# Antibody Fv mutants against dihydroneopterin aldolase

The target was dihydroneopterin aldolase from Gallionellaceae: MPHVQRHEGIKLFAIIGVYEWEREAVRPLVFDVQLASERPLDLDRVEVAGRLSDWLIPCRYRLLEAQAEYLAQCMFRHWACSRVVLGIEKPGALGELARVGIRIARTR

Starting Fv, numbered sequentially along each chain: VH: QVQLVQSGAEVKKPGASVKVSCKAFGYTFTEYIIHWVRQAPGQGLEWVGWIKPEKGITNYAQKFQGRVTMTRDTSISTAYMELSRLRSDDTAVYYCARFDSAALKIDIWGQGTMVTVSS VL: DIQMTQSPSSVSASVGDRVTIACRASESIDFNINWYQQRPGKAPQLLIYAASRLQSGVPSRFSGSGSGTDFTLTINSLQPEDFATYYCQQAIVPFVTFGGGTKLEIK

Backbone model:
Amino acid sequence: MPHVQRHEGIKLFAIIGVYEWEREAVRPLVFDVQLASERPLDLDRVEVAGRLSDWLIPCRYRLLEAQAEYLAQCMFRHWACSRVVLGIEKPGALGELARVGIRIARTR
Amino acid sequence: QVQLVQSGAEVKKPGASVKVSCKAFGYTFTEYIIHWVRQAPGQGLEWVGWIKPEKGITNYAQKFQGRVTMTRDTSISTAYMELSRLRSDDTAVYYCARFDSAALKIDIWGQGTMVTVSS
Amino acid sequence: DIQMTQSPSSVSASVGDRVTIACRASESIDFNINWYQQRPGKAPQLLIYAASRLQSGVPSRFSGSGSGTDFTLTINSLQPEDFATYYCQQAIVPFVTFGGGTKLEIK
């Protein structure tokens, strides 16, 4: 009987992408995090945002999938969760009419 | 008991360099980012950059890129900021400050170090 | 870069007054805003973090509100020790940006 918590719409900044202009500056990313645990975890949204922000500091990934895999492993190492669903969206990556993103689900 | 203690005031000539120290007490130094923020006389707060002490990862404001170097010595829980090719408009109080990433806040400030650059 | 625009740049008020200081971000920063008080000759001190959370030891007359791009700091019953300059700050790592400050002068 897992406990599930959701923290959606967390906006943070990181370097992400394959194009040179994407790699010269940080850009906004929007995170949706779902955590499942066997015991109550009760994470504060501010703490989730802060830990994601801290883990993003060294990130220089070209693809959102690679970044998502890294972050999922950070969550498993730091929190006693058994399953992570992580959505990452690059607002405006293909202009204002398109949203580029990824959603992964991982089990410990 | 948690505090940051900075080195004393400095007077420098244009073109010189200054290195300000910031010693941490009462917490695990390597677990928190240290920010450097300056304030020219009568002016607002200006972010200079930060250092993450564990691996020495740094990030500098674009204005200071190429002139600032942030380092640390984890054995004595001390962060350093060195600013080179000083100009009169670098005259300011320089603060170090601890960032708590679990709460996204700067919660502890050093007392400040006055750096005066004059001919 | 995210620009933080503070208003007003200064305000004169009397002891007991309610004072509101505004801060606007050039793009949405969600709840990632902090407020600092700086008394003359002293280092800044944290008052409010995460838009509305009161730092330990800060009097309850201080409050913060807002989300997205528009934020306010409110002092409900101004005291003589509240004469200071107030700064907002976006807290989205890796870049930190401060507002220009609001000097609160006692009339």

All structures and outcomes were computational predictions, not laboratory measurements.

## Charged contacts of VH and VL

VH K52Y replaced a CDR-H2 lysine that formed a salt bridge with target D54. Predicted affinity was far lower than for the starting Fv, which remained the working design. The mutant could not be placed reliably on the target, probably because neutral tyrosine could not replace the charge pair.

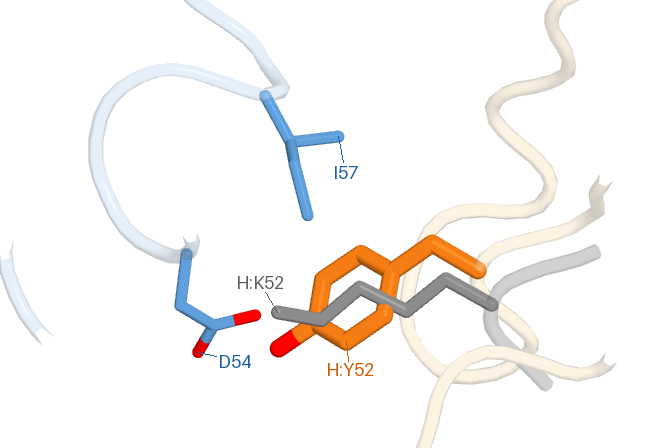
VH K52Y near target D54 and I57, with the old side chain gray, the new one orange and target residues blue. Throughout, dashed lines are the polar contacts of just the one model drawn; the discussion ignores those that don't recur across predictions.

VL D30E lengthened the CDR-L1 acid paired with target R45. Predicted affinity was about the same, and the mutation was not kept. The salt bridge persisted, suggesting that either acid could serve, although VL I92 lost contact with target L12.

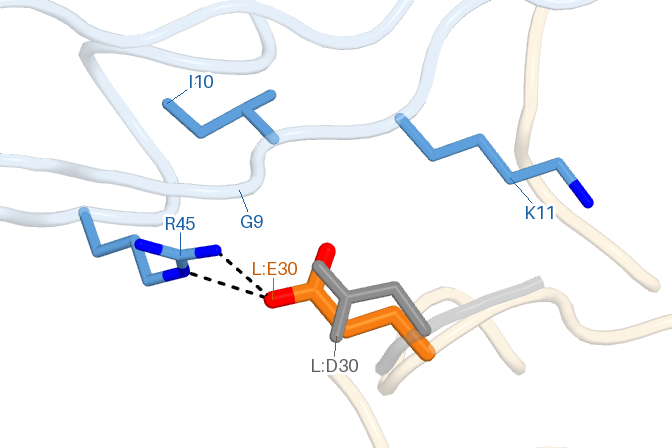
VL D30E near target K11 and R45.

VH K105A + VL D30E combined that substitution opposite target R45 with removal of a CDR-H3 lysine that had no consistent target contact. This mutant greatly underperformed in silico. Its binding mode was uncertain. Since VL D30E alone had been neutral, losing the lysine was the likelier cause, though the contacts did not show why.

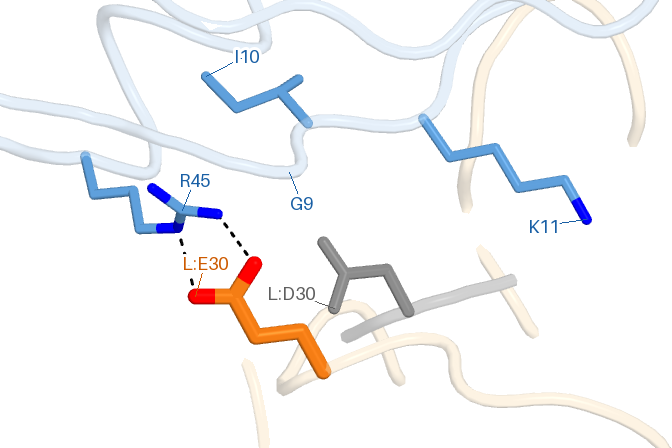
VL D30E in the double mutant, near target K11 and R45.

VL R53I removed a CDR-L2 arginine that paired with target D44 and lay against target V46. The mutant was predicted to bind much more weakly. No dependable complex emerged; isoleucine presumably offered nonpolar surface without the charge this site needed.

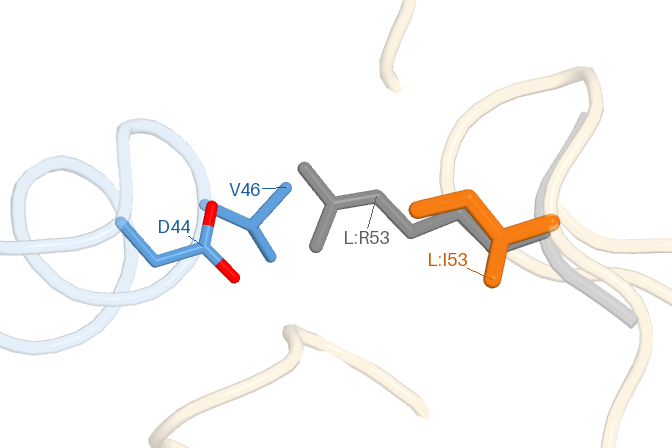
VL R53I overlaid on the working design's pose, near target D44 and V46.

## CDR-H3, CDR-L1 and CDR-L3

In VH A102S + A103L + L104S + VL I29L, the original VH A102 shared a backbone hydrogen bond with target E47, VH A103 grazed target V46, and VH L104 covered target A49 and G50. VL I29 had no regular partner. The mutant performed comparably in silico and was not adopted. The new VH residues made only light contacts, a loss perhaps offset by VL F31 reaching target A49.

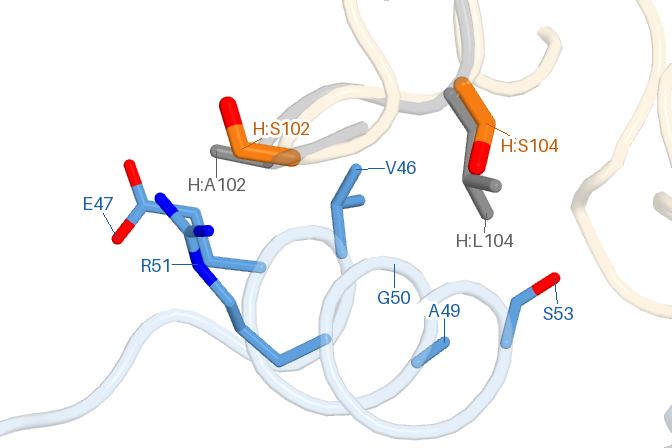
VH A102S + L104S near target E47, A49 and G50.

VH K105R + VL D30E + N32G + I92N changed the noncontacting lysine, the acid facing target R45, an asparagine grazing target K11, and an isoleucine against target L12 and F13. Predicted affinity was higher, and this became the working design. VL E30 kept the salt bridge, while the other new residues made little or no contact. Elsewhere, VH K52 gained a hydrogen bond to the target D54 backbone, VH I57 reached target P58, and VL F31 reached target I10. The benefit may therefore have been indirect, and no single mutation could be credited.

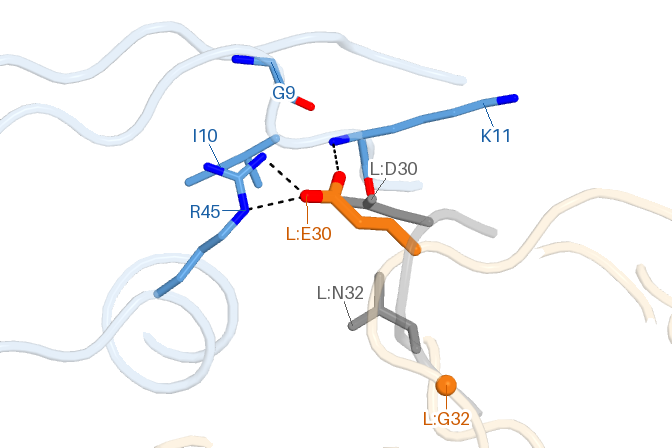
VL D30E + N32G near target I10, K11 and R45.

VL V93S replaced a CDR-L3 valine resting on target I57. It outperformed the working design in silico and was carried forward. Serine only brushed target F13 and V26, but VL N92 gained a backbone hydrogen bond with target F13, and VL S28 one with target K11. The smaller side chain may have let the loops settle against this target strand.

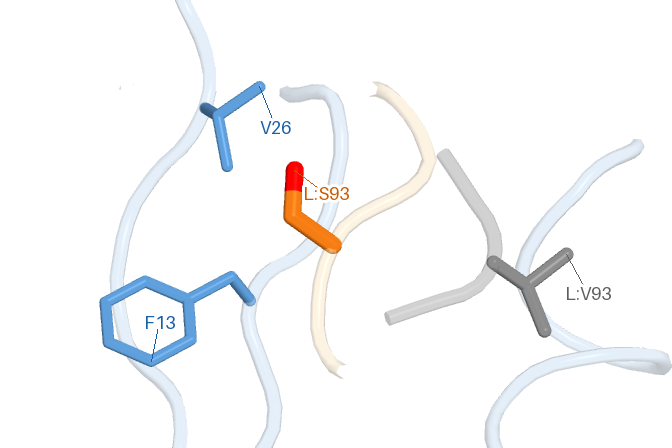
VL V93S near target F13 and V26, with the previous binder overlaid on the new pose.

## CDR-H2 and the target helix

VH K52Y + VL I33V + S52D + F95P altered the partner of target D54, two VL residues without lasting contacts, and a phenylalanine against target I15 and V26. Predicted affinity fell sharply. The Fv shifted, VH Y52 lay against target I57 without a salt bridge, and VL P95 made no steady contact. Losing both the charge pair and the aromatic packing plausibly contributed.

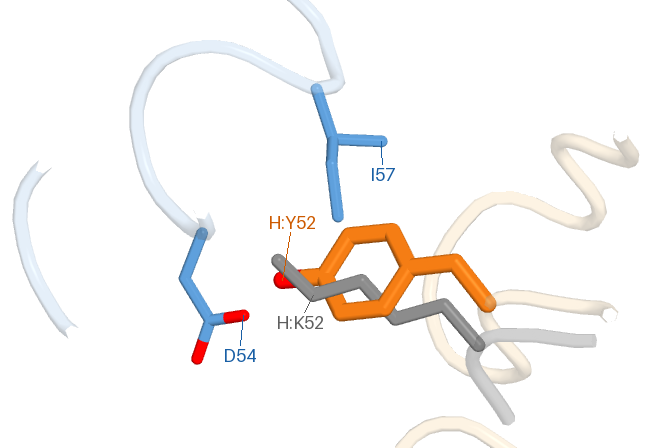
VH K52Y in the combined mutant, near target D54 and I57.

VH W50M + VL I33V exchanged a tryptophan touching target I57 and an isoleucine with no stable contact. The mutant was predicted to bind more tightly and became the working design. VH M50 still touched target I57, now joined by VH K52, while VL V33 remained out of contact. Flexible methionine may have fitted better than the bulky ring, but neither mutation was tested alone.

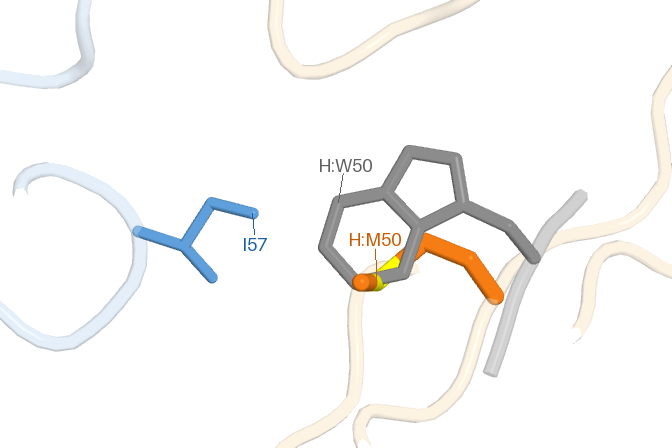
VH W50M beside target I57.

VH K52R kept the charge of a lysine that formed a salt bridge with target D54, hydrogen-bonded to its backbone and touched target I57. The mutant underperformed in silico. Arginine preserved both polar contacts but lost the packing, and VH S101 lost its hydrogen bond to target D54. Shape therefore seemed to matter alongside charge.

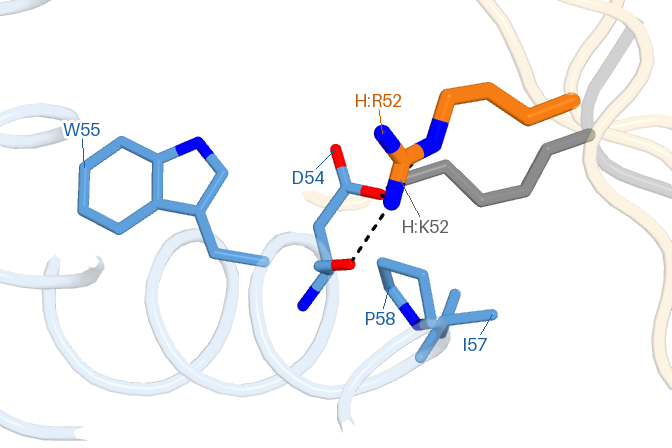
VH K52R near target D54 and I57.

## CDR-H3 and the surrounding loops

VH S101D replaced the serine that nestled against target D54 and hydrogen-bonded to it. Predicted affinity was much lower. Aspartate gained a salt bridge with target R51 but sat close to target D54, where repulsion between the acids probably outweighed that gain.

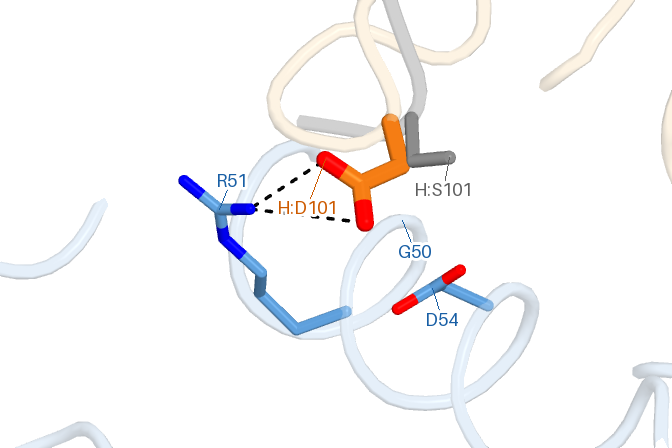
VH S101D near target R51 and D54.

VH S101R + VL E27R + S28I + I29F changed the same serine and three CDR-L1 residues. VL E27 had rested on target F13, VL I29 had grazed it, and VL S28 had made a backbone hydrogen bond with target K11. The mutant underperformed by a wide margin in silico. Its placement was unreliable; larger side chains may have crowded both patches.

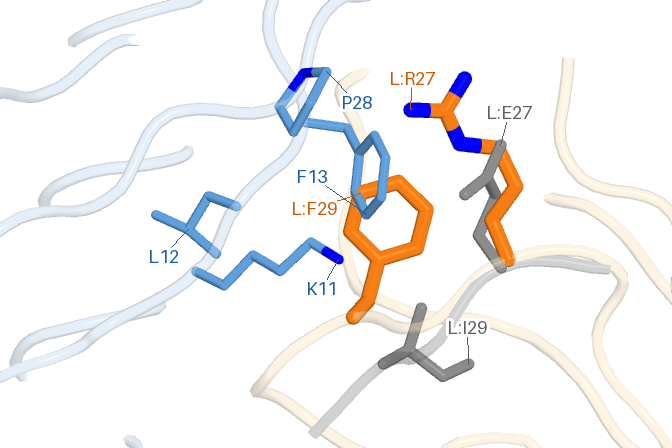
VL E27R + I29F overlaid on the working design's pose, near target K11 and F13.

VH I33L + S101G + VL E30K + F31Y altered, respectively, a light contact with target D54 and I57, the hydrogen bond to target D54, the salt bridge with target R45, and packing against target I10, R45, V46 and A49. Much weaker binding was predicted. No trustworthy pose resulted. A lysine facing target R45 was one plausible cause among several.

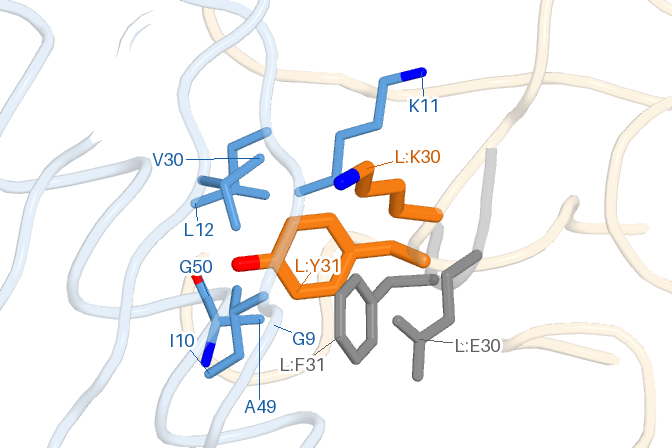
VL E30K + F31Y overlaid on the working design's pose, near target I10, K11 and A49.

VH S101Y + A102S + VL I29N + P94M replaced the hydrogen-bond partners of target D54 and E47, an isoleucine grazing target F13, and a proline against target A14, I15 and V26. Predicted affinity dropped steeply. VH Y101 touched target D54, VL N29 target F13, and VL M94 target I57. Both hydrogen bonds disappeared, however, and VL F31 left target R45 and V46, losses that the new packing apparently could not repay.

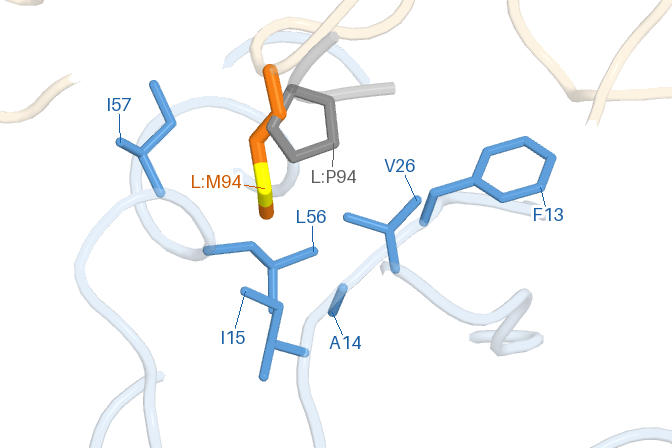
VL P94M near target A14, I15, V26 and I57.

VH I33Y + A103F + VL S28A + P94V enlarged two residues lightly touching the target helix and changed the serine bonded to target K11 and the same proline. The mutant was predicted to bind more weakly. VH Y33 hydrogen-bonded to target D54, VH F103 met target V46, and VL V94 met target S53 and I57. The hydrogen bonds of VH K52, VH S101 and VL S28 were lost, which may have outweighed these additions.

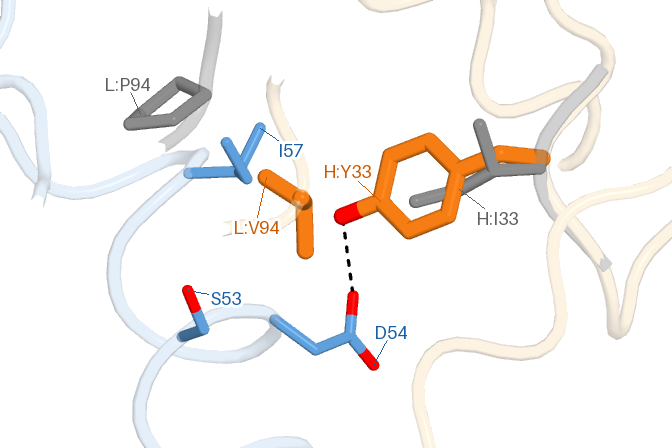
VH I33Y + VL P94V near target S53, D54 and I57, with the previous binder overlaid on the new pose.

VH S101N + VL F31H changed the serine at target D54 and the ring against target I10, R45, V46 and A49. Predicted affinity was far lower. VL H31 had no lasting contact, and VH N101 bonded to the backbone of target F13 instead. This suggested a rearranged interface, although the two effects were not separated.

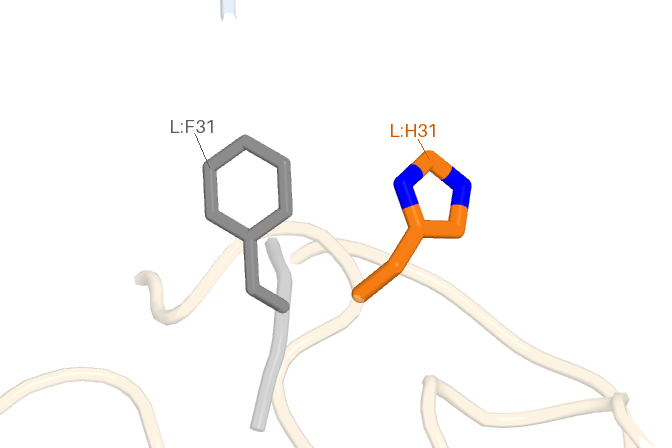
VL F31H with the previous binder overlaid on the new pose and no target residue close enough to draw.

## The whole interface

The best design carried VH W50M + K105R + VL D30E + N32G + I33V + I92N + V93S and was predicted to bind far more tightly than the starting Fv, with a confidently modelled interface.

Its sequence was: VH: QVQLVQSGAEVKKPGASVKVSCKAFGYTFTEYIIHWVRQAPGQGLEWVGMIKPEKGITNYAQKFQGRVTMTRDTSISTAYMELSRLRSDDTAVYYCARFDSAALRIDIWGQGTMVTVSS VL: DIQMTQSPSSVSASVGDRVTIACRASESIEFGVNWYQQRPGKAPQLLIYAASRLQSGVPSRFSGSGSGTDFTLTINSLQPEDFATYYCQQANSPFVTFGGGTKLEIK

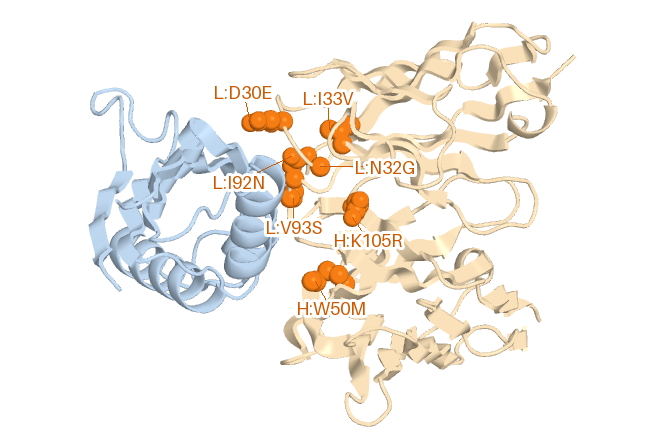
The final complex, with the target pale blue, the binder pale orange and mutated side chains as orange spheres.

At target D54, the predictions favored lysine at VH 52 and a small, neutral hydrogen-bonding serine at VH 101. Target R45 was best matched by an acid at VL 30, and target D44 by arginine at VL 53. Nonpolar packing came from VH M50 at target I57, VL F31 around target I10 and V46, and VL P94 and F95 at target I15 and V26, although these positions were varied only in combinations. Serine was preferred to valine at VL 93, accompanied by backbone hydrogen bonds to target K11 and F13.

The predictions argued against removing the charge pairs, substituting even arginine at VH 52, placing an acid beside target D54, and probably losing the basic side chain at VH 105. Added packing was not favored when it came at the expense of existing hydrogen bonds.